How can a small protein grip a surface built mostly from beta strands? It has to satisfy backbone hydrogen-bonding groups while accommodating the oily and charged side chains between them. Here that surface belongs to an F5/8 type C domain-containing protein from Nematostella vectensis, and the binder has 92 residues. All structures and binding changes are computed predictions, not measurements.

Target: MPAYNARLNNDKAWAAGNRQNQFLQVDFGRQAAVVKIATQGHPKWALQQWVRSYTLSSSEDGQVWRDHVAASGETVFQGNTNPNGIVTNTVSPPLEGRYVRINTKKFSNFIAMRIELYGCFTVQ

Starting binder: MKVPFRLTIDIFVKRLGELVVEAKITVEPIEDGQELEVSKVERNEDKETDKYQVMEADIYRNIDGERKLVEKLTVLIDKKTLNIKFTFEPLN

Computed backbone of the complex, before any changes:
């Protein structure tokens, strides 16, 4: 049995329900495009925590979402395999929208990420 | 016209629903300083609520060597979801 109290209070129940919301969302406040993402796991080696794969999605209004699909048809980005290695993925075609989500799929132990997003705001 | 950025996010979740242990936000132009410059993004604990961590920065436009403050960037980090929201406010 895990040591933490997931089944004893609403915070733990919310966390279990939020496994359906296993994403990081960024509202850029204006139109943006993401062209590259770099990820790294938790720096504390002993924790063995990283995200192994993820998908990306975008939205103009925060309600209707579109999955990123590479020219190859691939939707899944390969992430980290260890705590400190940096994995860089080109996002092509660019992921465009005001809102973006990094949707975690597979992870080691807990969702832990160090993330850099590269892109641009669209003016006009 | 596109204005380049680099957004750095460090997110650590020890248990589901816990507050982000470390969030470090950097927004910067990638190109030389002919366009936008973002100051160091700093936490403003005075504006924080039970729901949000608050980070702030100033945005300058550089034209012909003249640095002009043009916007305030506020970044809200939802403590439960870890969702991030940017708000840009023009300054007069």
């Amino acid at each position: 049995m895990p040591a933490y109290n997931a089944r004893l209070n609403n915070d733990k129940a919310w966390a279990a329900g939020n496994r359906q919301n296993q994403f990081l969302q960024v509202d850029f406040g204006r139109q943006a495009a993401v062209v590259k993402i770099a990820t790294q796991g938790h720096p504390k080696w002993a924790l063995q925590q990283w995200v192994r794969s993820y998908t990306l999605s975008s939205s103009e209004d925060g309600q209707v979402w579109r999955d990123h699909v590479a020219a190859s048809g691939e939707t899944v980005f390969q992430g980290n395999t260890n705590p400190n290695g940096i994995v860089t993925n080109t996002v092509s075609p660019p992921l465009e929208g005001r809102y973006v989500r990094i949707n975690t799929k597979k992870f080691s132990n807990f969702i832990a990420m160090r993330i850099e997003l590269y892109g641009c705001f669209t003016v006009q | 016209m596109k204005v380049p950025f680099r957004l750095t996010i460090d997110i650590f979740v020890k248990r589901l629903g816990e507050l982000v242990v470390e969030a470090k936000i950097t927004v910067e132009p990638i190109e030389d300083g002919q366009e936008l410059e973002v100051s160091k993004v700093e936490r403003n604990e005075d504006k924080e609520t039970d729901k949000y961590q608050v980070m702030e920065a100033d945005i300058y436009r550089n034209i012909d060597g003249e640095r002009k403050l043009v916007e305030k960037l506020t970044v809200l980090i939802d403590k439960k979801t870890l969702n991030i929201k940017f708000t840009f406010e023009p300054l007069n």

The binder initially pairs its first strand with target residues between Met113 and Val123, and its fifth with target Gln25 and Asp27. Each mutant is made from, and compared with, the best design so far. Substituted residues are always the binder's, and those they touch are the target's.

Q: Val20, in strand two, makes no lasting contact. Phe86, in strand five, rests on Val26 and Phe28 and pairs backbones with Asp27. Should I expect V20I+F86L to leave binding intact, or change it?

A: Leave it intact, by prediction, so the starting design stays. Ile20 remains uninvolved, and Leu86 loses only Val26. A smaller oily side chain seems sufficient here.

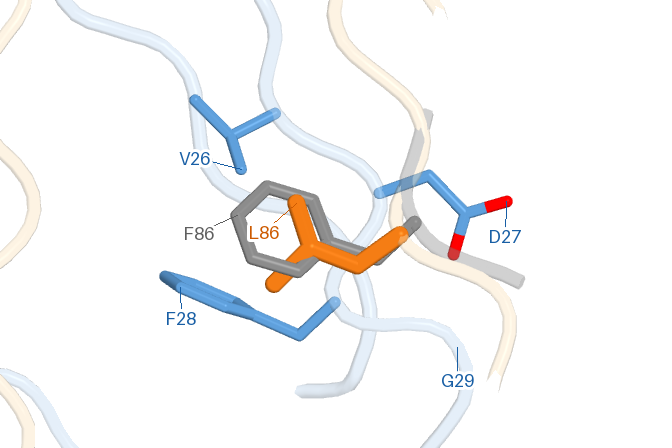
F86L beside target Val26, Asp27 and Phe28, with the old side chain gray, the new one orange and target residues blue. In every panel, a dashed line is a polar contact in that particular model; the text counts only contacts that most of the models share.

Q: Further along from Phe86, Phe88 lies against Arg30 and Phe121. Would F86E+F88W help or hurt the predicted interaction?

A: Hurt, and it is dropped. Strand five slides along the target, and both new residues make only backbone hydrogen bonds. Losing nonpolar packing is the likely cost, though the two substitutions cannot be separated.

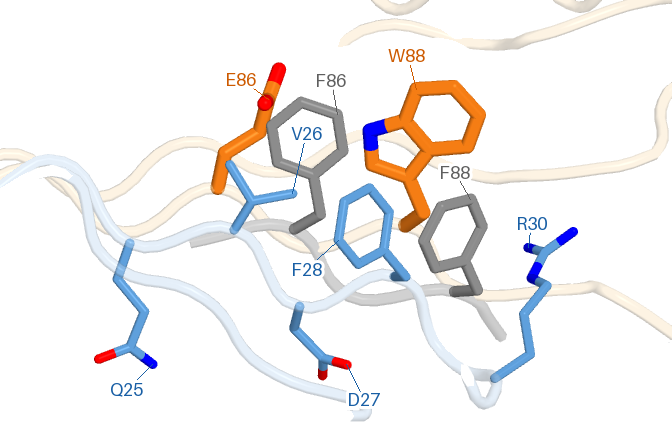
F86E+F88W near target Gln25, Asp27, Phe28 and Arg30, with the old binder overlaid on the new pose.

Q: In strand one, Lys2 touches Cys120, and Phe12 touches His42 and Pro43. Is K2R+F12P predicted to be harmful or helpful to the complex?

A: Neither; roughly neutral, and not kept. Arg2 grazes Thr122 and Pro12 loses contact. The binder repositions, bringing its Pro4 against target Cys120, which may compensate.

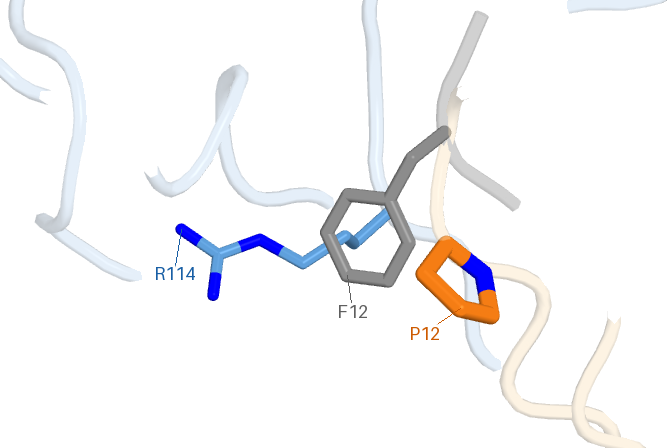
F12P near target Arg114, with the old binder overlaid on the new pose.

Q: Arg15, in strand one, brushes Phe110, while Leu69, in strand four, has no stable contact. What is the expected binding outcome of R15K+L69A?

A: Probably unchanged binding, so neither is adopted. Both new residues stay clear of the target. Binder Thr8 loses its hydrogen bond to target Glu116, apparently at little cost.

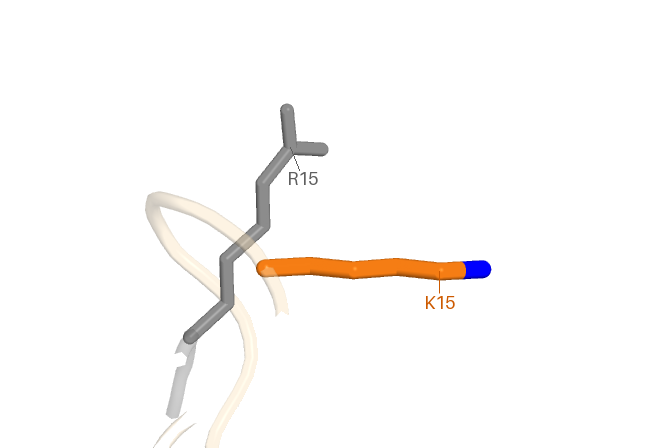
R15K, with the old binder overlaid on the new pose and no target residue close enough to draw.

Q: In strand one, Arg6 leans on Tyr118, and Ile9 touches Leu24 and pairs backbones with Ile115. True or false: R6K+I9K strengthens predicted binding.

A: False; it is essentially unchanged, and the starting design stands. As the binder resettles, Lys6 keeps Tyr118, and Lys9 keeps its backbone bond while trading Leu24 for packing against Ile115. Lysine's hydrocarbon stem may partly replace isoleucine.

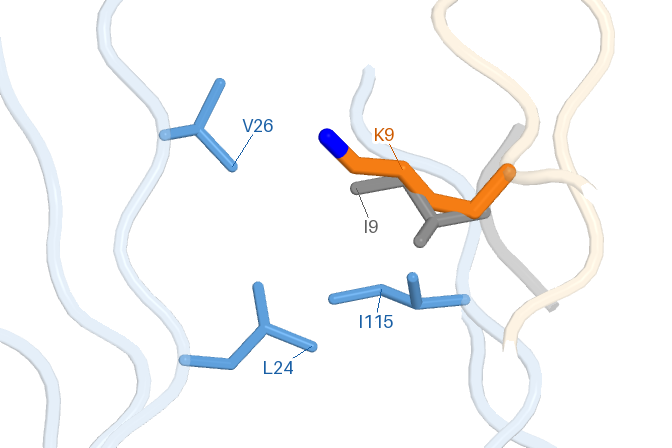
I9K beside target Leu24, Val26 and Ile115.

Q: Two loop residues, Gly17 and Thr81, skim Trp14 and Phe23 respectively. Should I expect G17A+T81I to leave binding intact, or change it?

A: Change it, for the worse, in the prediction, so it is discarded. Both lose their faint contacts, although binder Leu82 and Asn83 gain others. The contacts do not explain the decline; the loops may need glycine's flexibility or threonine's hydroxyl.

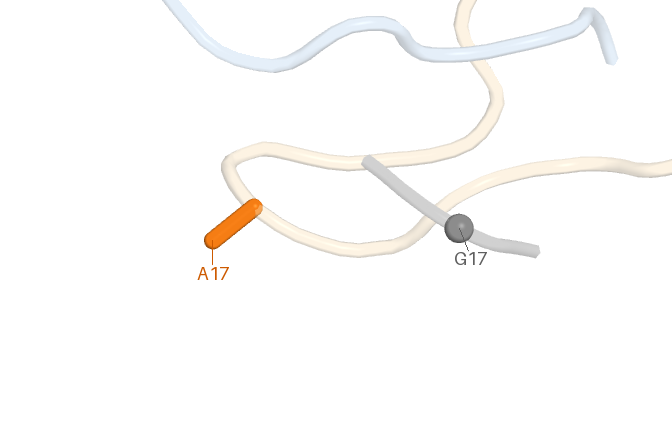
G17A, with the old binder overlaid on the new pose and no target residue within drawing range.

Q: Arg6 contacts Tyr118, and Lys14, later in strand one, just reaches Phe110. Would R6K+K14S help or hurt the predicted interaction?

A: Neither, really, and it is not kept. Lys6 lies against Glu116 and Tyr118, while Ser14 still grazes Phe110. Either long, positive side chain seems to suit this acidic and aromatic pair. Binder Thr8 again loses its hydrogen bond to target Glu116.

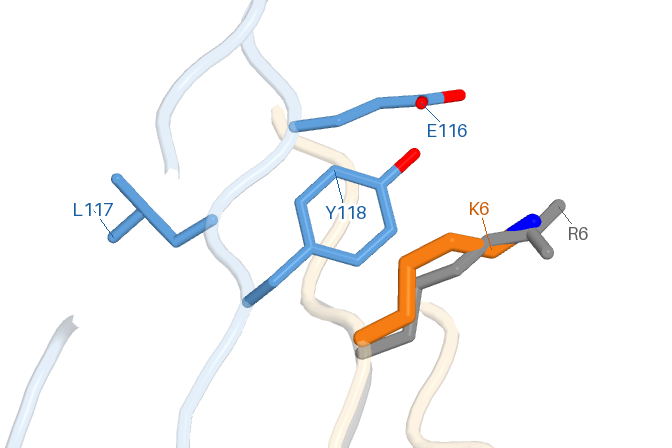
R6K beside target Glu116, Leu117 and Tyr118.

Q: In strand one, Val3 pairs backbones with Phe121, and Val13 brushes Gln49, Phe110 and Ile111. Is V3K+V13I predicted to be harmful or helpful?

A: Neither; roughly neutral, so the starting design remains. Lys3 exchanges the backbone bond for packing against Val123, and Ile13 skims Ile111 and Ala112. The binder moves and sheds packing with target Leu24 and Val26. The contacts do not show why this costs so little.

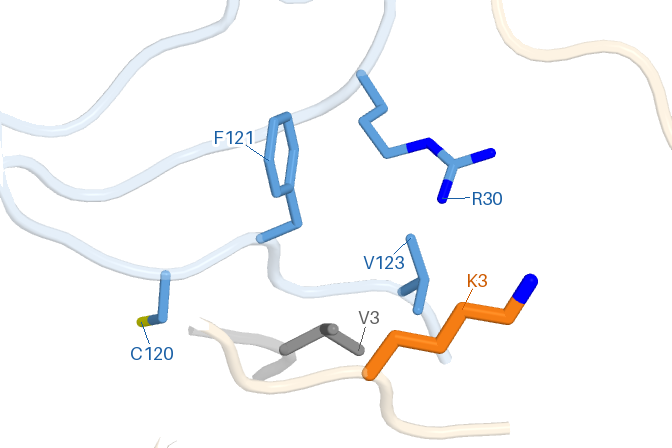
V3K near target Arg30, Cys120, Phe121 and Val123.

Q: Pro29, in strand two, has no lasting contact, while Phe86 covers Val26 and Phe28 and bonds to the Asp27 backbone. What is the expected binding outcome of P29N+F86M?

A: Probably improved binding, making this the best design so far. Asn29 stays off the target, and Met86 keeps Asp27 and Phe28. Leucine made the same contacts without a gain, so contacts alone cannot explain it. Methionine's flexibility may fit better, or replacing proline may favor the binder's own strand.

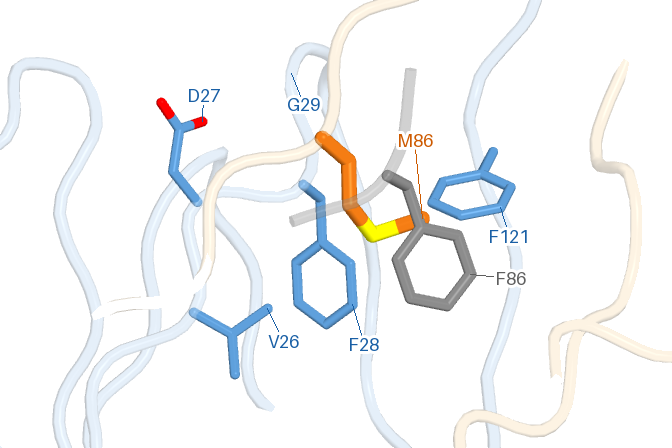
F86M near target Val26, Asp27, Phe28 and Phe121.

Q: Gln34 sits in a loop without stable contact, and Leu82, in strand five, grazes Leu24 and Gln25. True or false: Q34E+L82F strengthens predicted binding.

A: True, it improves, and both are carried forward. Glu34 stays uninvolved, and Phe82 brushes Gln22 and Phe23. The binder shifts, with its Thr81 hydrogen-bonding to target Gln22 and its Asn83 to target Phe23. This alignment may help, but similar shifts accompanied earlier mutants that gained nothing.

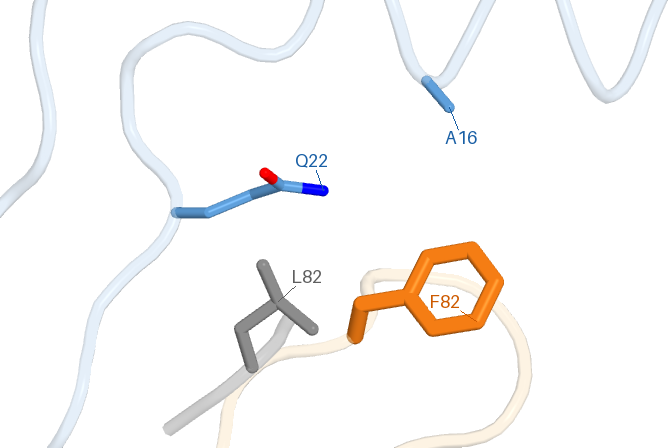
L82F near target Ala16 and Gln22, with the old binder overlaid on the new pose.

Q: Lys2 rests on Cys120, and Phe82 lightly touches Gln22 and Phe23. Should I expect K2Q+F82D to leave binding intact, or change it?

A: Leave it intact, the prediction says, so neither is adopted. Gln2 keeps Cys120, and Asp82 still skims Gln22. Neither the charge at position 2 nor the ring at 82 appears essential.

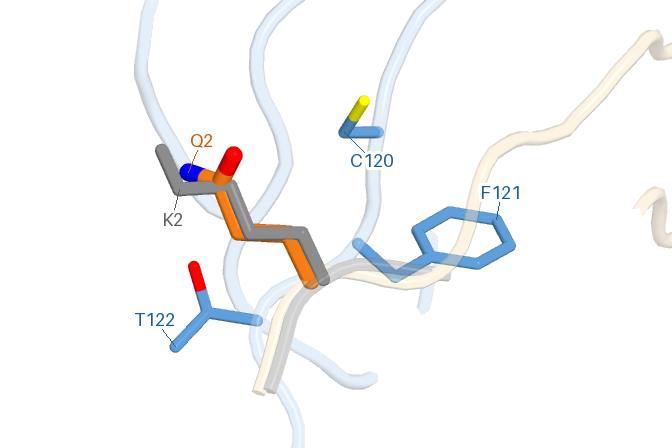
K2Q beside target Cys120, Phe121 and Thr122.

Q: Ile9 touches Leu24 and pairs with Ile115, while Phe82 brushes Gln22 and Phe23. Would I9R+F82D help or hurt the predicted interaction?

A: Hurt, badly, and it is rejected. Arg9 keeps the backbone bond but trades Leu24 for packing against Ile115, and Asp82 grazes Ala16, Gly17, Asn18 and Gln22. Since F82D was tolerated alongside K2Q, suspicion falls on I9R. Lysine was tolerated here in the starting design, so charge alone is no explanation; arginine's bulkier tip may suit this oily spot poorly, or the altered background may matter.

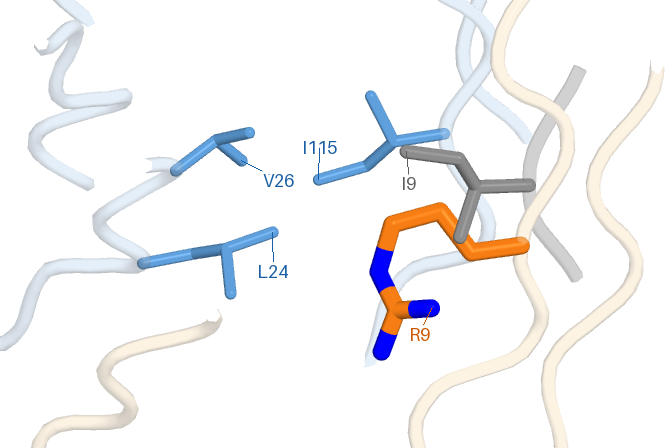
I9R beside target Leu24, Val26 and Ile115.

Q: Phe5, in strand one, nestles against Phe28 and the run from Leu117 to Phe121, pairing backbones with Gly119. Ile84, in strand five, touches Leu24 and pairs with Phe23 and Gln25. Is F5V+I84L predicted to be harmful or helpful?

A: Harmful, so it is dropped. Leu84 preserves the old contacts and adds Trp14. Val5 keeps its backbone bond but packs only against Cys120 and Phe121. Binder Arg6 also nears the like-charged target Arg7, and binder Ile11 unpairs from target Met113. Losing the ring's broad coverage is the likelier cause.

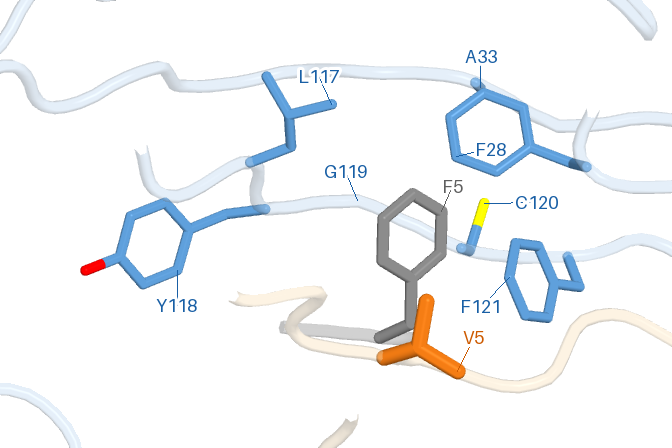
F5V near target Phe28, Leu117, Tyr118 and Phe121.

Q: Phe82 skims Gln22 and Phe23. Lys85, also in strand five, lies on Phe23 and Gln25, close to the positive Arg101. What is the expected binding outcome of F82W+K85I?

A: Probably unchanged binding, and it is not kept. Trp82 only grazes Gln22, and Ile85 retains Gln25. Relief from charge repulsion may be offset by the lost Phe23 contact.

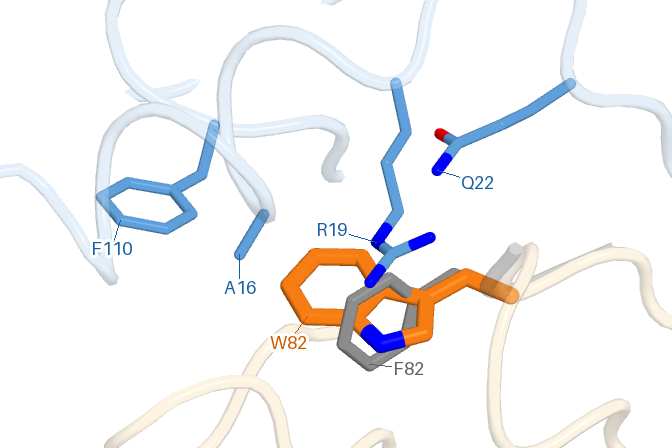
F82W near target Ala16, Arg19, Gln22 and Phe110.

Q: Phe5 spans Phe28 and Leu117 through Phe121, while Thr8, in the same strand, touches and hydrogen-bonds to Glu116. True or false: F5L+T8S strengthens predicted binding.

A: False; it gets much weaker, and the mutant is discarded. The binder shifts, and Leu5 keeps only its Gly119 backbone bond and Phe121 packing. Ser8 touches Glu116 without the hydrogen bond. Neutral mutants also lost that bond, which points toward Phe5, though neither replacement of it was tested alone.

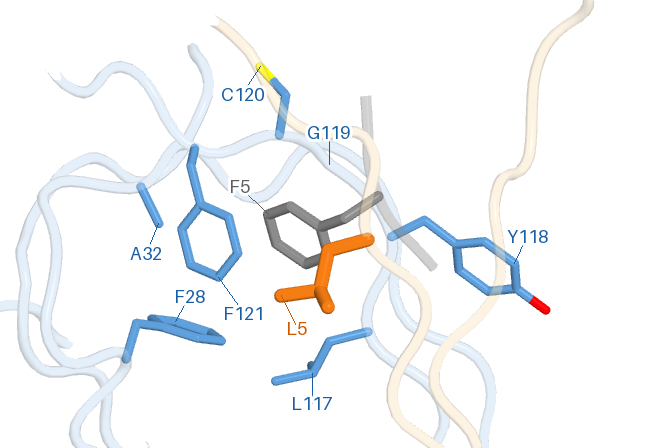
F5L near target Phe28, Leu117, Tyr118 and Phe121.

Q: Lys85 rests on Phe23 and Gln25 near Arg101, and Pro90, later in strand five, just reaches Gly29 and Arg30. Should I expect K85I+P90I to leave binding intact, or change it?

A: Change it, for the better, by prediction, and both are kept. Ile85 retains Gln25, and Ile90 settles against Gly29 and Arg30. Binder Val13 gains a backbone bond with target Ile111, and binder Phe12 meets target Phe110. K85I brought no gain alongside F82W, so fuller packing at position 90 may matter more, though the pair could act together.

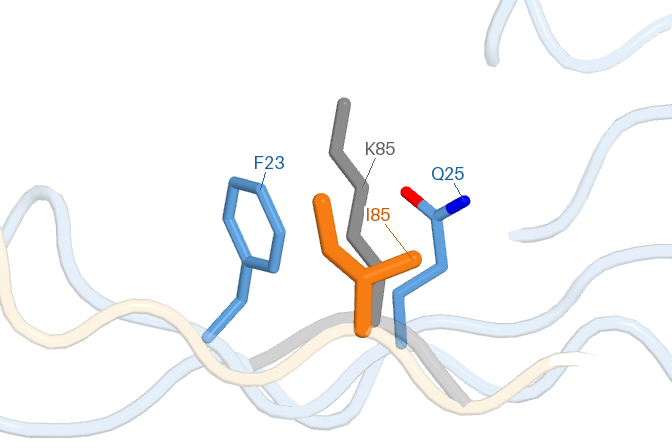
K85I beside target Phe23 and Gln25.

That mutant is the best overall. It carries P29N+Q34E+L82F+K85I+F86M+P90I and is predicted to bind far better than the start, with a confidently modelled interface.

Final binder: MKVPFRLTIDIFVKRLGELVVEAKITVENIEDGEELEVSKVERNEDKETDKYQVMEADIYRNIDGERKLVEKLTVLIDKKTFNIIMTFEILN

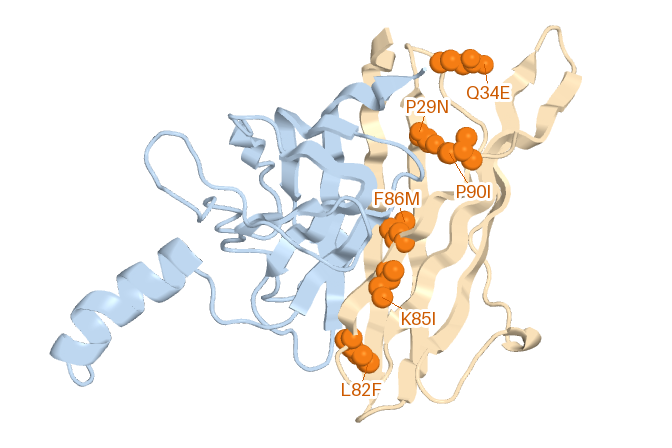
The final complex, with the target pale blue, the binder pale orange and side chains that differ from the start as orange spheres.

Q: What does this target want from a binder?

A: The predictions favor two paired strands, the first running along target Asn109 to Val123 and the fifth along target Phe23 to Asp27. The clearest side-chain preference is binder Phe5, covering target Phe28 and Leu117 through Phe121. Nonpolar binder residues at 7, 11, 84, 86 and 88 cover target Leu117, Leu24, Val26 and Phe28, and the best design has isoleucine at 85 and 90. Binder Arg6 forms a salt bridge with target Glu116, and binder Glu31 and Glu71 do so with target Arg30. Binder positions 2 and 82 look permissive.

The predictions argue against smaller aliphatic residues at binder position 5, arginine at 9, and the combinations F86E+F88W and G17A+T81I. Because substitutions came in pairs, each single-position preference remains an inference.